# Reshaping a nanobody against a RelE/ParE family toxin

Our target is a type II toxin-antitoxin system RelE/ParE family toxin from Hyphomicrobium sp.: MRIEFAAAAERELDEVVSYFEARRPGLGLAFAAEVASAVARIEQYPNARQSLSGGTRRCLLRKFEYGLVYQVRGDVATVYAVMHLRRRPTYWRSRLDTK

Our starting binder is a 112-residue nanobody: EVQLVESGGGLVQAGGSLRLSCVASGIKGALIVVAWYRQPPGNERDWVATIYLNAKKYADSVKGRFTVSRDNAKNTLYLQMNSLEPEDTATYYCWDFLNQIWGQGTLVTVSS

Modelled complex:
Amino acid sequence: MRIEFAAAAERELDEVVSYFEARRPGLGLAFAAEVASAVARIEQYPNARQSLSGGTRRCLLRKFEYGLVYQVRGDVATVYAVMHLRRRPTYWRSRLDTK
Amino acid sequence: EVQLVESGGGLVQAGGSLRLSCVASGIKGALIVVAWYRQPPGNERDWVATIYLNAKKYADSVKGRFTVSRDNAKNTLYLQMNSLEPEDTATYYCWDFLNQIWGQGTLVTVSS
């Protein structure tokens, strides 16, 4: 199973890391480490979570109020959002189309 | 068992270049969040650079001179060091945030 991040999700990760680093040195890197842990769980169990909508799933981070929104196609899981759990649950939906 | 092994250090004159490698073995999960640190002689370990996914962050003292990169197929983290200065003399370590492990270090000595 390969894990990829859509460009928008990469930008969100960098934004959230920068946000937490501004609050406390090292906190943004702790957030990035939690993202790495979530990616490892997706890689190991890509279909363990129920589908949300449009074939997407969400893996929650353990220590932060964020989740990774992803979709599995073949042997690739693509992360489309690094989402704060209080945002509208569908704000990332347009990212699913590669037009 | 997860292990990180640094290599590529050595003696180089000021203005020179070196490329350090950090090879990971026994890794569970990808090398997603990894960093280079350095410890100058008689000093504490200082952060140098971090790579997470495709984003890269650098300490101000090395911006424009050092470049971090990763080869996922080889589980290898690289640090390209250009325009080296005597103050870059240190033992360089890689750190994997997921597994919370250090490598053993590789010594870089920059002579004037």

The site is a mostly helical surface, greasy in the middle and acidic at one edge. The binder's CDR1 lays Ile32 and Val33 against the target's Ala32, Ala36 and Val39. CDR2 covers the target's Phe5, Leu13, Val17 and Leu29 and makes polar bonds to Glu10 and Asp14, while CDR3 touches the target's Leu29 and Ser37. Numbering is sequential along each chain, with no antibody scheme.

Every structure and binding effect here is a model prediction, not an experimental finding. At each step, a script makes one or more swaps in the best design so far, which I call the template.

## Step 1: L53F

I'd call L53F a predicted winner for binding. In CDR2, Leu53 touches the target's Phe5 and Leu13. Phenylalanine keeps both and adds Val35, Ala36 and Val39, so the larger ring probably fills this hydrophobic patch better. Although the binder's Tyr52 loses its packing against target Asp14, Phe53 joins the template.

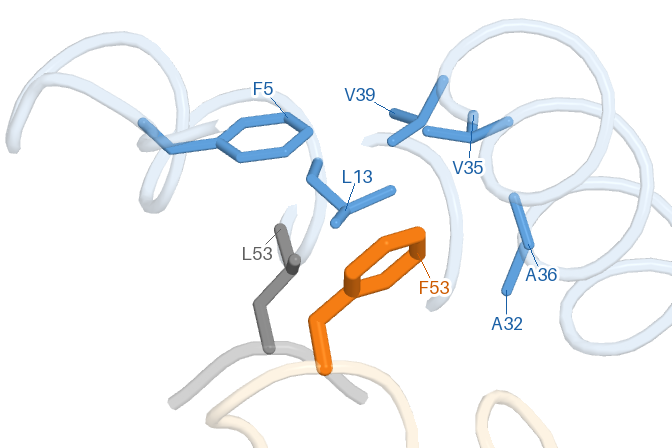
L53F, with the old side chain gray, the new one orange, and target residues including Phe5, Leu13 and Val35 blue. The close-ups each come from a single predicted structure, whose polar contacts are dashed; the discussion ignores those that don't recur across predictions.

## Step 2: V33L and K57L

Following V33L and K57L, the target is expected to be bound far worse than by the template. The binder's Val33 rests on target Ala32, and its Lys57 now only grazes target Ser18. The variant has no reliable pose, so I can't separate the swaps.

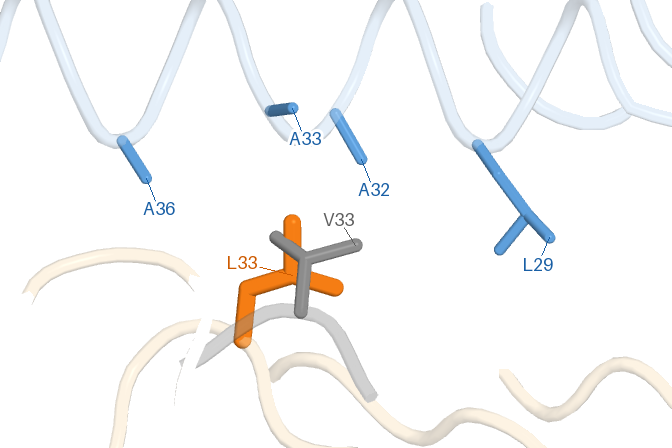
V33L beside target Leu29, Ala32, Ala33 and Ala36.

## Step 3: F53Y and L98F

The model's verdict on F53Y with L98F is greatly impaired binding. One swap brings a hydroxyl to the hydrophobic patch, and the other enlarges a CDR3 side chain lying against target Ser37. Either could disturb the fit, but no dependable structure emerges to tell us.

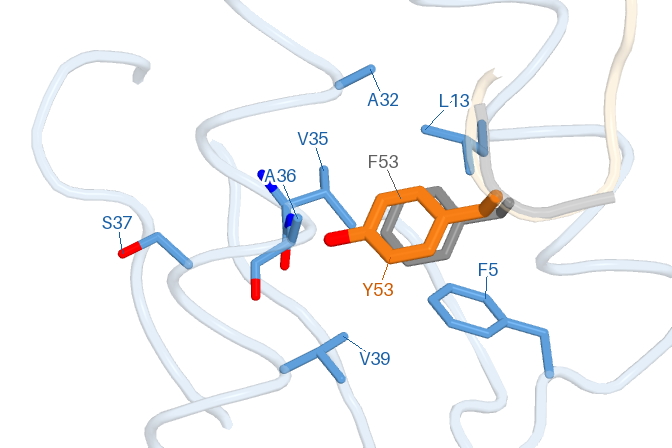
F53Y laid onto the earlier pose, near target Phe5, Leu13 and Val35.

## Step 4: F53Y

The computed effect of F53Y alone is negative. Tyrosine keeps the target's Phe5 but loses Leu13, Val35, Ala36 and Val39, and a new contact between binder Phe97 and target Ala33 doesn't compensate. My inference is that the hydroxyl is costly to bury among side chains that cannot hydrogen-bond to it.

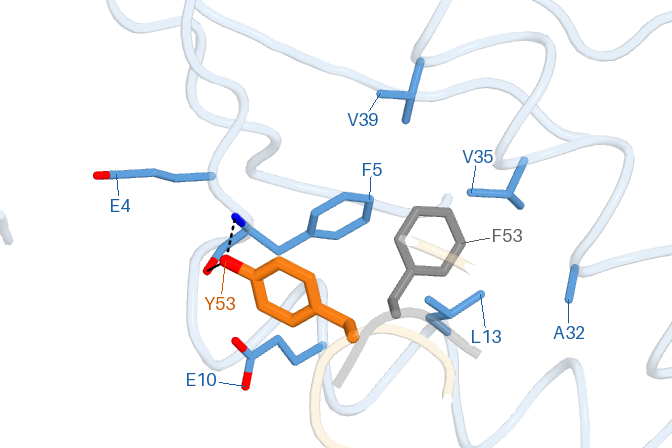
F53Y with target Phe5, Glu10, Leu13 and Val39.

## Step 5: V33M and F97P

If V33M with F97P is tested, it is predicted to come out behind the template. Methionine lengthens the side chain facing target Ala32, while proline removes a CDR3 ring from target Leu29 and constrains the backbone. The variant's placement is uncertain, so the cause stays open.

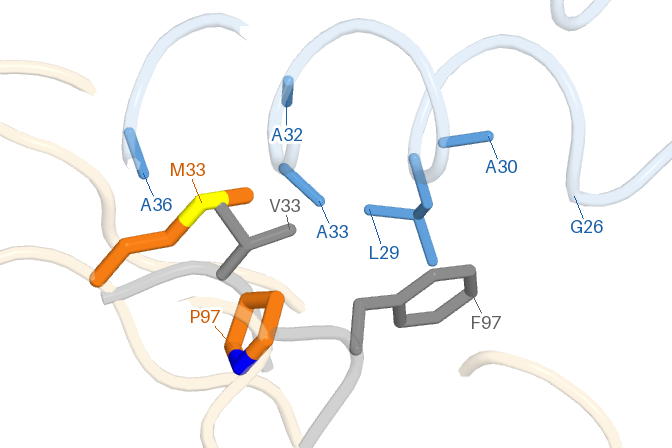
V33M and F97P near target Leu29, Ala32 and Ala33.

## Step 6: T50Y and F53L

I'd call T50Y with F53L a loser for modelled binding. CDR2's small Thr50, against target Leu29, becomes bulky, and position 53 reverts to leucine. There is no trustworthy pose, but giving up the ring gained in step 1 plausibly contributes.

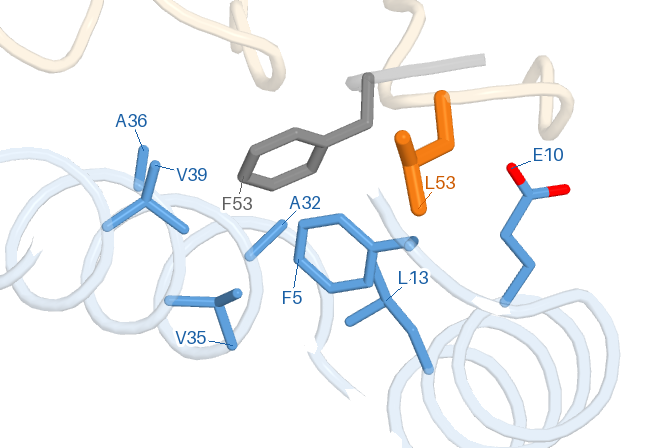
F53L among target Phe5, Leu13, Val35 and Val39.

## Step 7: Y52D, F97W and L98D

Following Y52D, F97W and L98D, predicted binding is far worse than the template's. The binder's Tyr52 hydrogen-bonds to target Asp14 and leans on Val17, Leu29 and Ala32. Aspartate there removes the ring and could repel Asp14. With CDR3 also changed twice and no settled pose, that remains a guess.

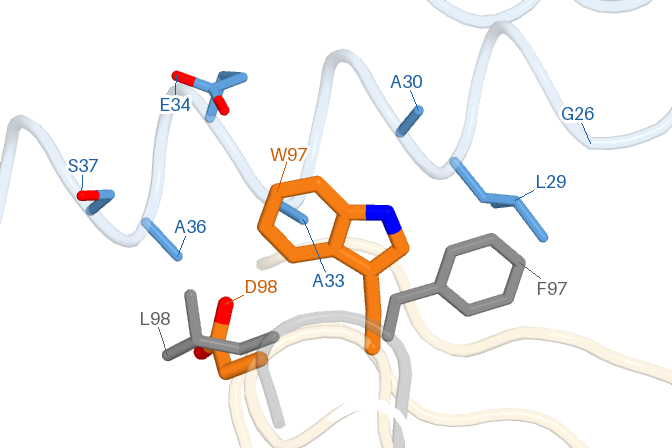
F97W and L98D laid onto the earlier pose, near target Leu29, Glu34 and Ser37.

## Step 8: T50D and F53L

For T50D with F53L, the model reports impaired binding. Again the Phe53 ring goes, and this time a charge replaces the threonine beside the target's greasy Leu29. Both look unfavorable chemically, though the binder can't be placed well enough to check.

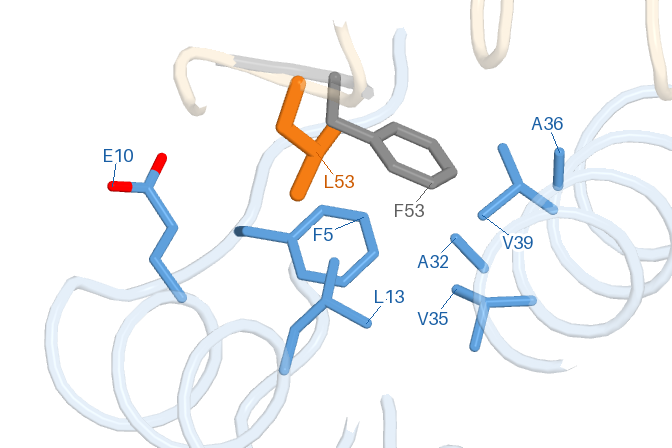
F53L facing target Phe5, Leu13 and Ala36.

## Step 9: V33I, Y52F and L98V

The predicted effect of V33I, Y52F and L98V is strongly negative. Each swap is conservative, yet together they alter the side chains meeting the target's Ala32, Asp14 and Ser37, across all three binder loops. No convincing pose remains to show which matters.

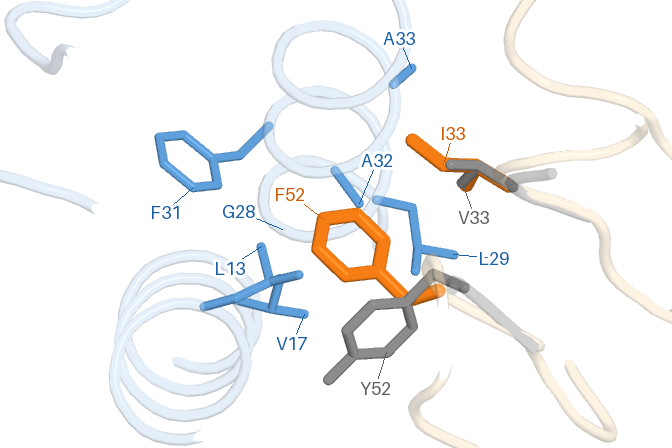
Y52F and V33I laid onto the earlier pose, near target Val17, Leu29 and Ala32.

## Step 10: Y52F

If Y52F is tested alone, it is expected to finish far behind the template. The swap removes only the hydroxyl that bonds to target Asp14, and the binder no longer docks clearly. That suggests the hydrogen bond helps anchor this particular arrangement.

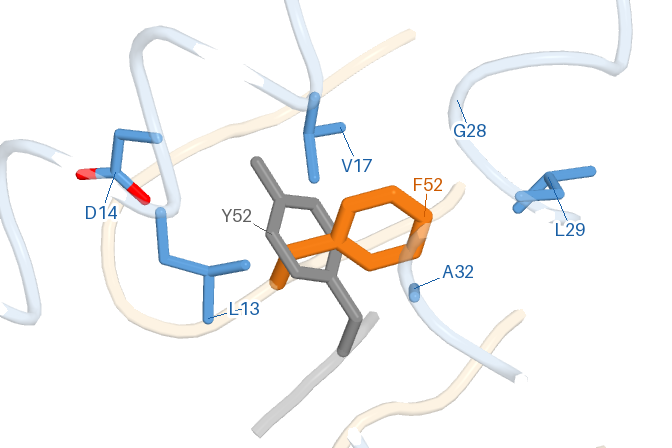
Y52F beside target Asp14, Val17 and Leu29.

## Step 11: V33A

I'd call V33A a heavy loser in the predictions. Alanine trims the CDR1 side chain that rests on target Ala32. One alanine facing another may leave a gap, although the resulting pose is too uncertain to confirm it.

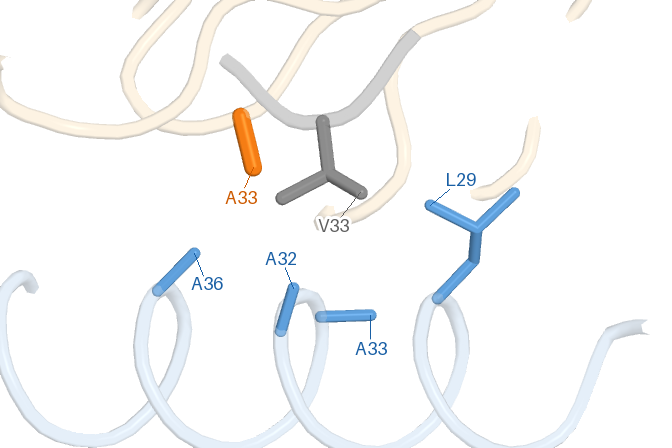
V33A opposite target Ala32, Ala33 and Ala36.

## Step 12: A55N and K57W

Following A55N and K57W, the target is predicted to be bound better than by the template. Binder position 55 only brushes target Asp14, before and after. At position 57, a lysine that hardly reaches target Ser18 becomes a tryptophan lying across the target's Val17, Glu21 and Leu29. That broad ring is a plausible explanation, but neither swap is tried alone. Both enter the template.

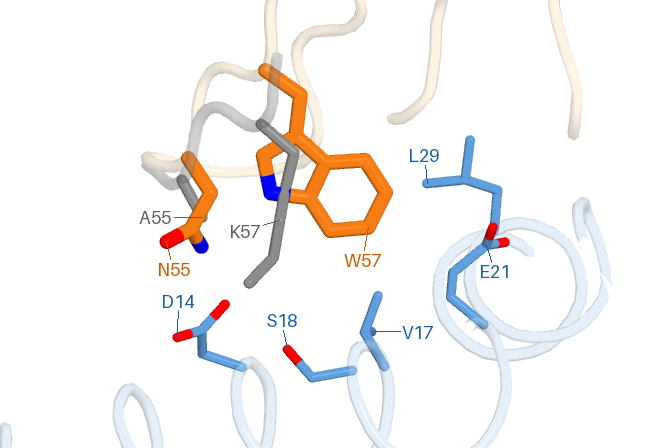
K57W and A55N with target Asp14, Val17, Glu21 and Leu29.

## Step 13: Y52F

On the new template, the model returns greatly impaired binding for Y52F. The hydrogen bond to target Asp14 disappears and the binder sits differently, its ring leaving the target's Leu29 and Ala32 to lie against Leu13, Asp14 and Val17. Even with Trp57 present, the binder seems to need the hydroxyl to hold the template's pose.

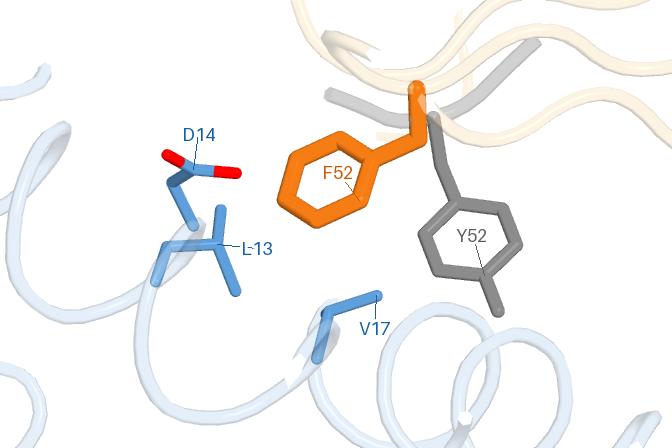
Y52F near target Leu13, Asp14 and Val17, with the old binder laid onto the new pose.

## Step 14: V33T, Y52M and F53L

The modelled effect of V33T, Y52M and F53L is sharply negative. The binder's Val33, now touching the target's Leu29, Ala32 and Ala33, turns polar, while CDR2 gives up two rings and its bond to target Asp14. Without a credible pose, I can't apportion the loss.

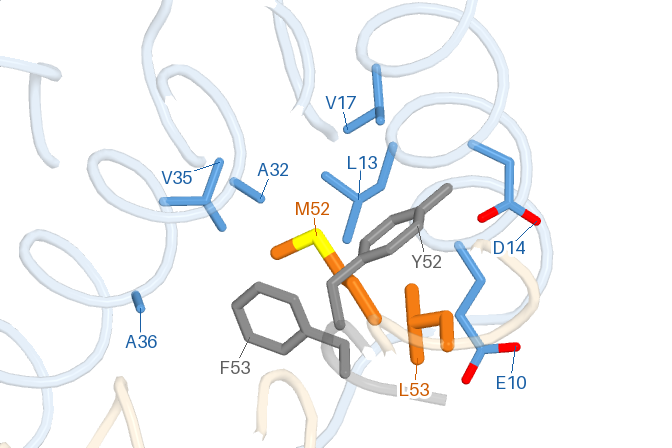
Y52M and F53L near target Leu13, Asp14 and Val35.

## Step 15: F97W

If F97W is tested, it is expected to come out about level with the template. Tryptophan keeps target Leu29 and adds Gly26, and the binder's Phe53 picks up target Ala32. These extra contacts bring no evident benefit, so the template keeps Phe97.

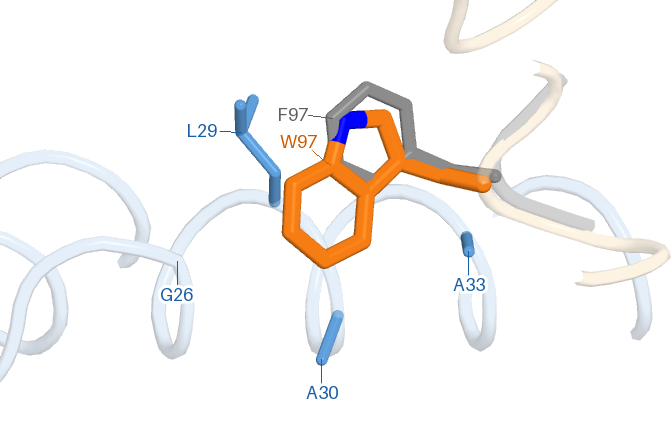
F97W beside target Gly26, Leu29, Ala30 and Ala33.

## Step 16: V33M

I'd call V33M a big loser for computed binding. Compact valine fits against the target's Leu29, Ala32 and Ala33, and methionine may be too long for that space in this pose. The variant yields no firm contacts to check that against.

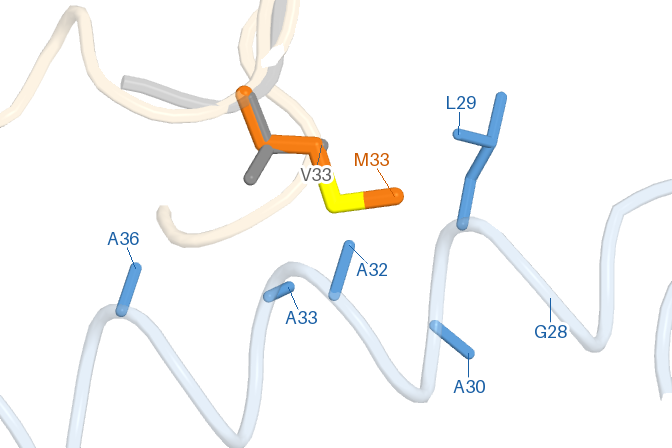
V33M laid onto the earlier pose, near target Leu29, Ala32 and Ala33.

## Step 17: K28I, V33M and Y52F

Following K28I, V33M and Y52F, the target is predicted to be bound far better than by the template. The pose shifts. The binder's Phe52, with no bond to target Asp14, moves onto the target's Phe5, Leu13, Val35 and Ala36. Its neighbor Phe53 gives up the last three and gains the target's Ile3 and Val39. The binder's Met33 lies along target Ala32, Ala33 and Ala36, and framework Trp47 now meets target Leu29.

So two swaps that each fare badly alone are part of a large gain. My reading is that they suit a different seating, with both phenylalanines on hydrophobic surface. The binder's Ile28, in CDR1, makes no lasting target contact, but I can't dismiss it, because the other two are never paired without it. All three carry forward.

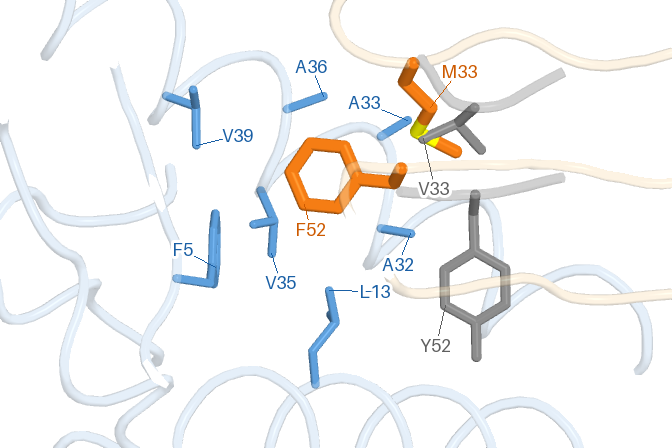
Y52F and V33M with target Phe5, Leu13, Ala32, Val35 and Ala36.

## Step 18: N55V

The model's answer for N55V is impaired binding. In the shifted pose, the binder's Asn55 hydrogen-bonds to the backbone of target Glu10 and nestles against Glu10 and Leu13. Valine touches the target's Glu10 and Asp14, but its side chain cannot make that bond, which probably explains the drop. Asn55 stays.

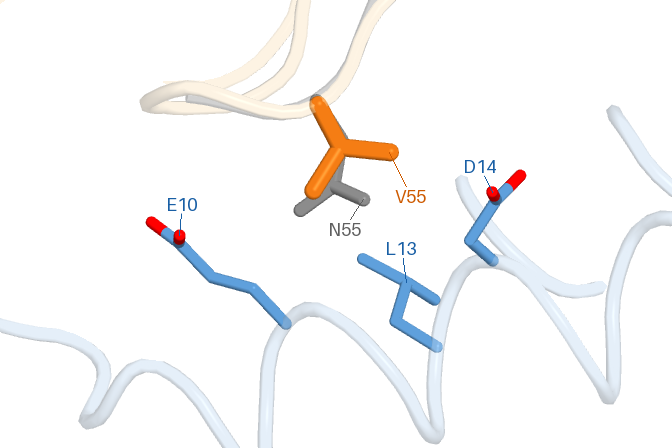
N55V beside target Glu10, Leu13 and Asp14.

## Step 19: W57F, L98V and Q100K

The predicted effect of W57F, L98V and Q100K is strongly negative. The binder's Trp57 covers the target's Leu13, Val17 and Ala32 and hydrogen-bonds to Asp14. Phenylalanine has no donor, and settles on the target's Val17, Glu21, Gly28 and Leu29. Binder position 98 moves from target Ala36 and Ser37 to Val39 and Ala40, while position 100 has no consistent contact either way.

As the pose shifts, CDR1 gains the target's Arg2 and Ile3, but binder Phe52 loses target Phe5 and Ala36, and binder Phe53 loses Ile3. The missing hydrogen bond may let the binder slip, though no swap is isolated. None is kept.

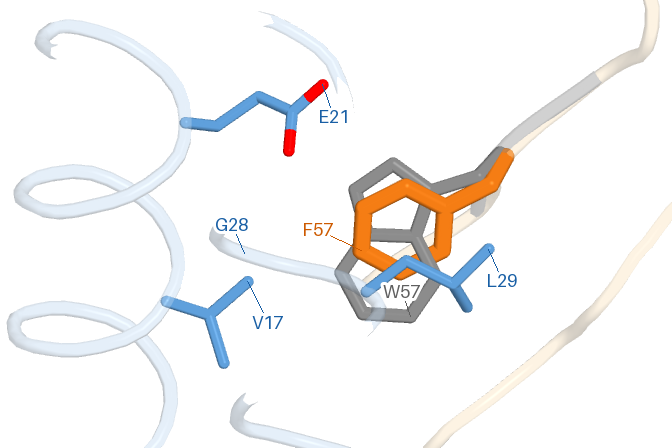
W57F near target Val17, Glu21, Gly28 and Leu29, with the old binder laid onto the new pose.

## What this target wants

The best design comes from step 17 and carries K28I, V33M, Y52F, L53F, A55N and K57W: EVQLVESGGGLVQAGGSLRLSCVASGIIGALIMVAWYRQPPGNERDWVATIFFNNKWYADSVKGRFTVSRDNAKNTLYLQMNSLEPEDTATYYCWDFLNQIWGQGTLVTVSS

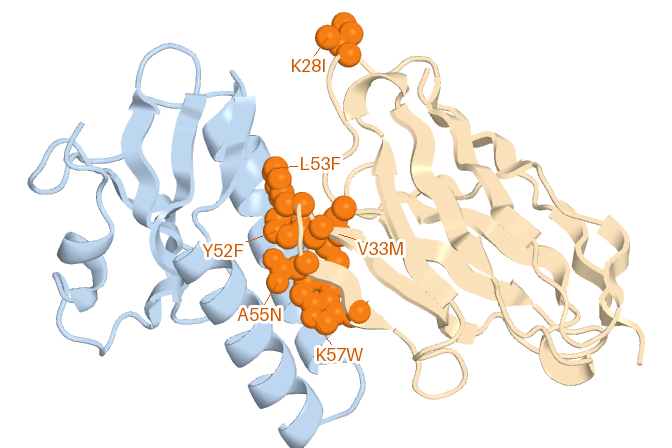
The final complex, with the target pale blue, the binder pale orange, and side chains that differ from the start as orange spheres.

This design is predicted to bind far better than the start, with a confidently modelled interface carried mainly by CDR2. The predictions favor phenylalanines at binder positions 52 and 53, over the hydrophobic patch formed by the target's strand residues Ile3 and Phe5 and helical Leu13, Val35, Ala36 and Val39. At the acidic edge they favor hydrogen-bond donors: binder Asn54 and Asn55 for target Glu10, and binder Trp57, which also supplies a broad ring, for target Asp14. Around this core, the binder's nonpolar Met33 and Leu98 lie along the target's alanine-rich helix, while Trp47 and Thr50 cover target Leu29.

The predictions discourage tyrosine or leucine at binder position 53, valine at 55 and alanine at 33, and show no gain from a larger ring at 97. Above all, they favor choosing positions 33 and 52 together. Val33 with Tyr52 suits one pose, Met33 with Phe52, in the company of Ile28, suits a better one, and making either swap alone sharply lowers predicted binding.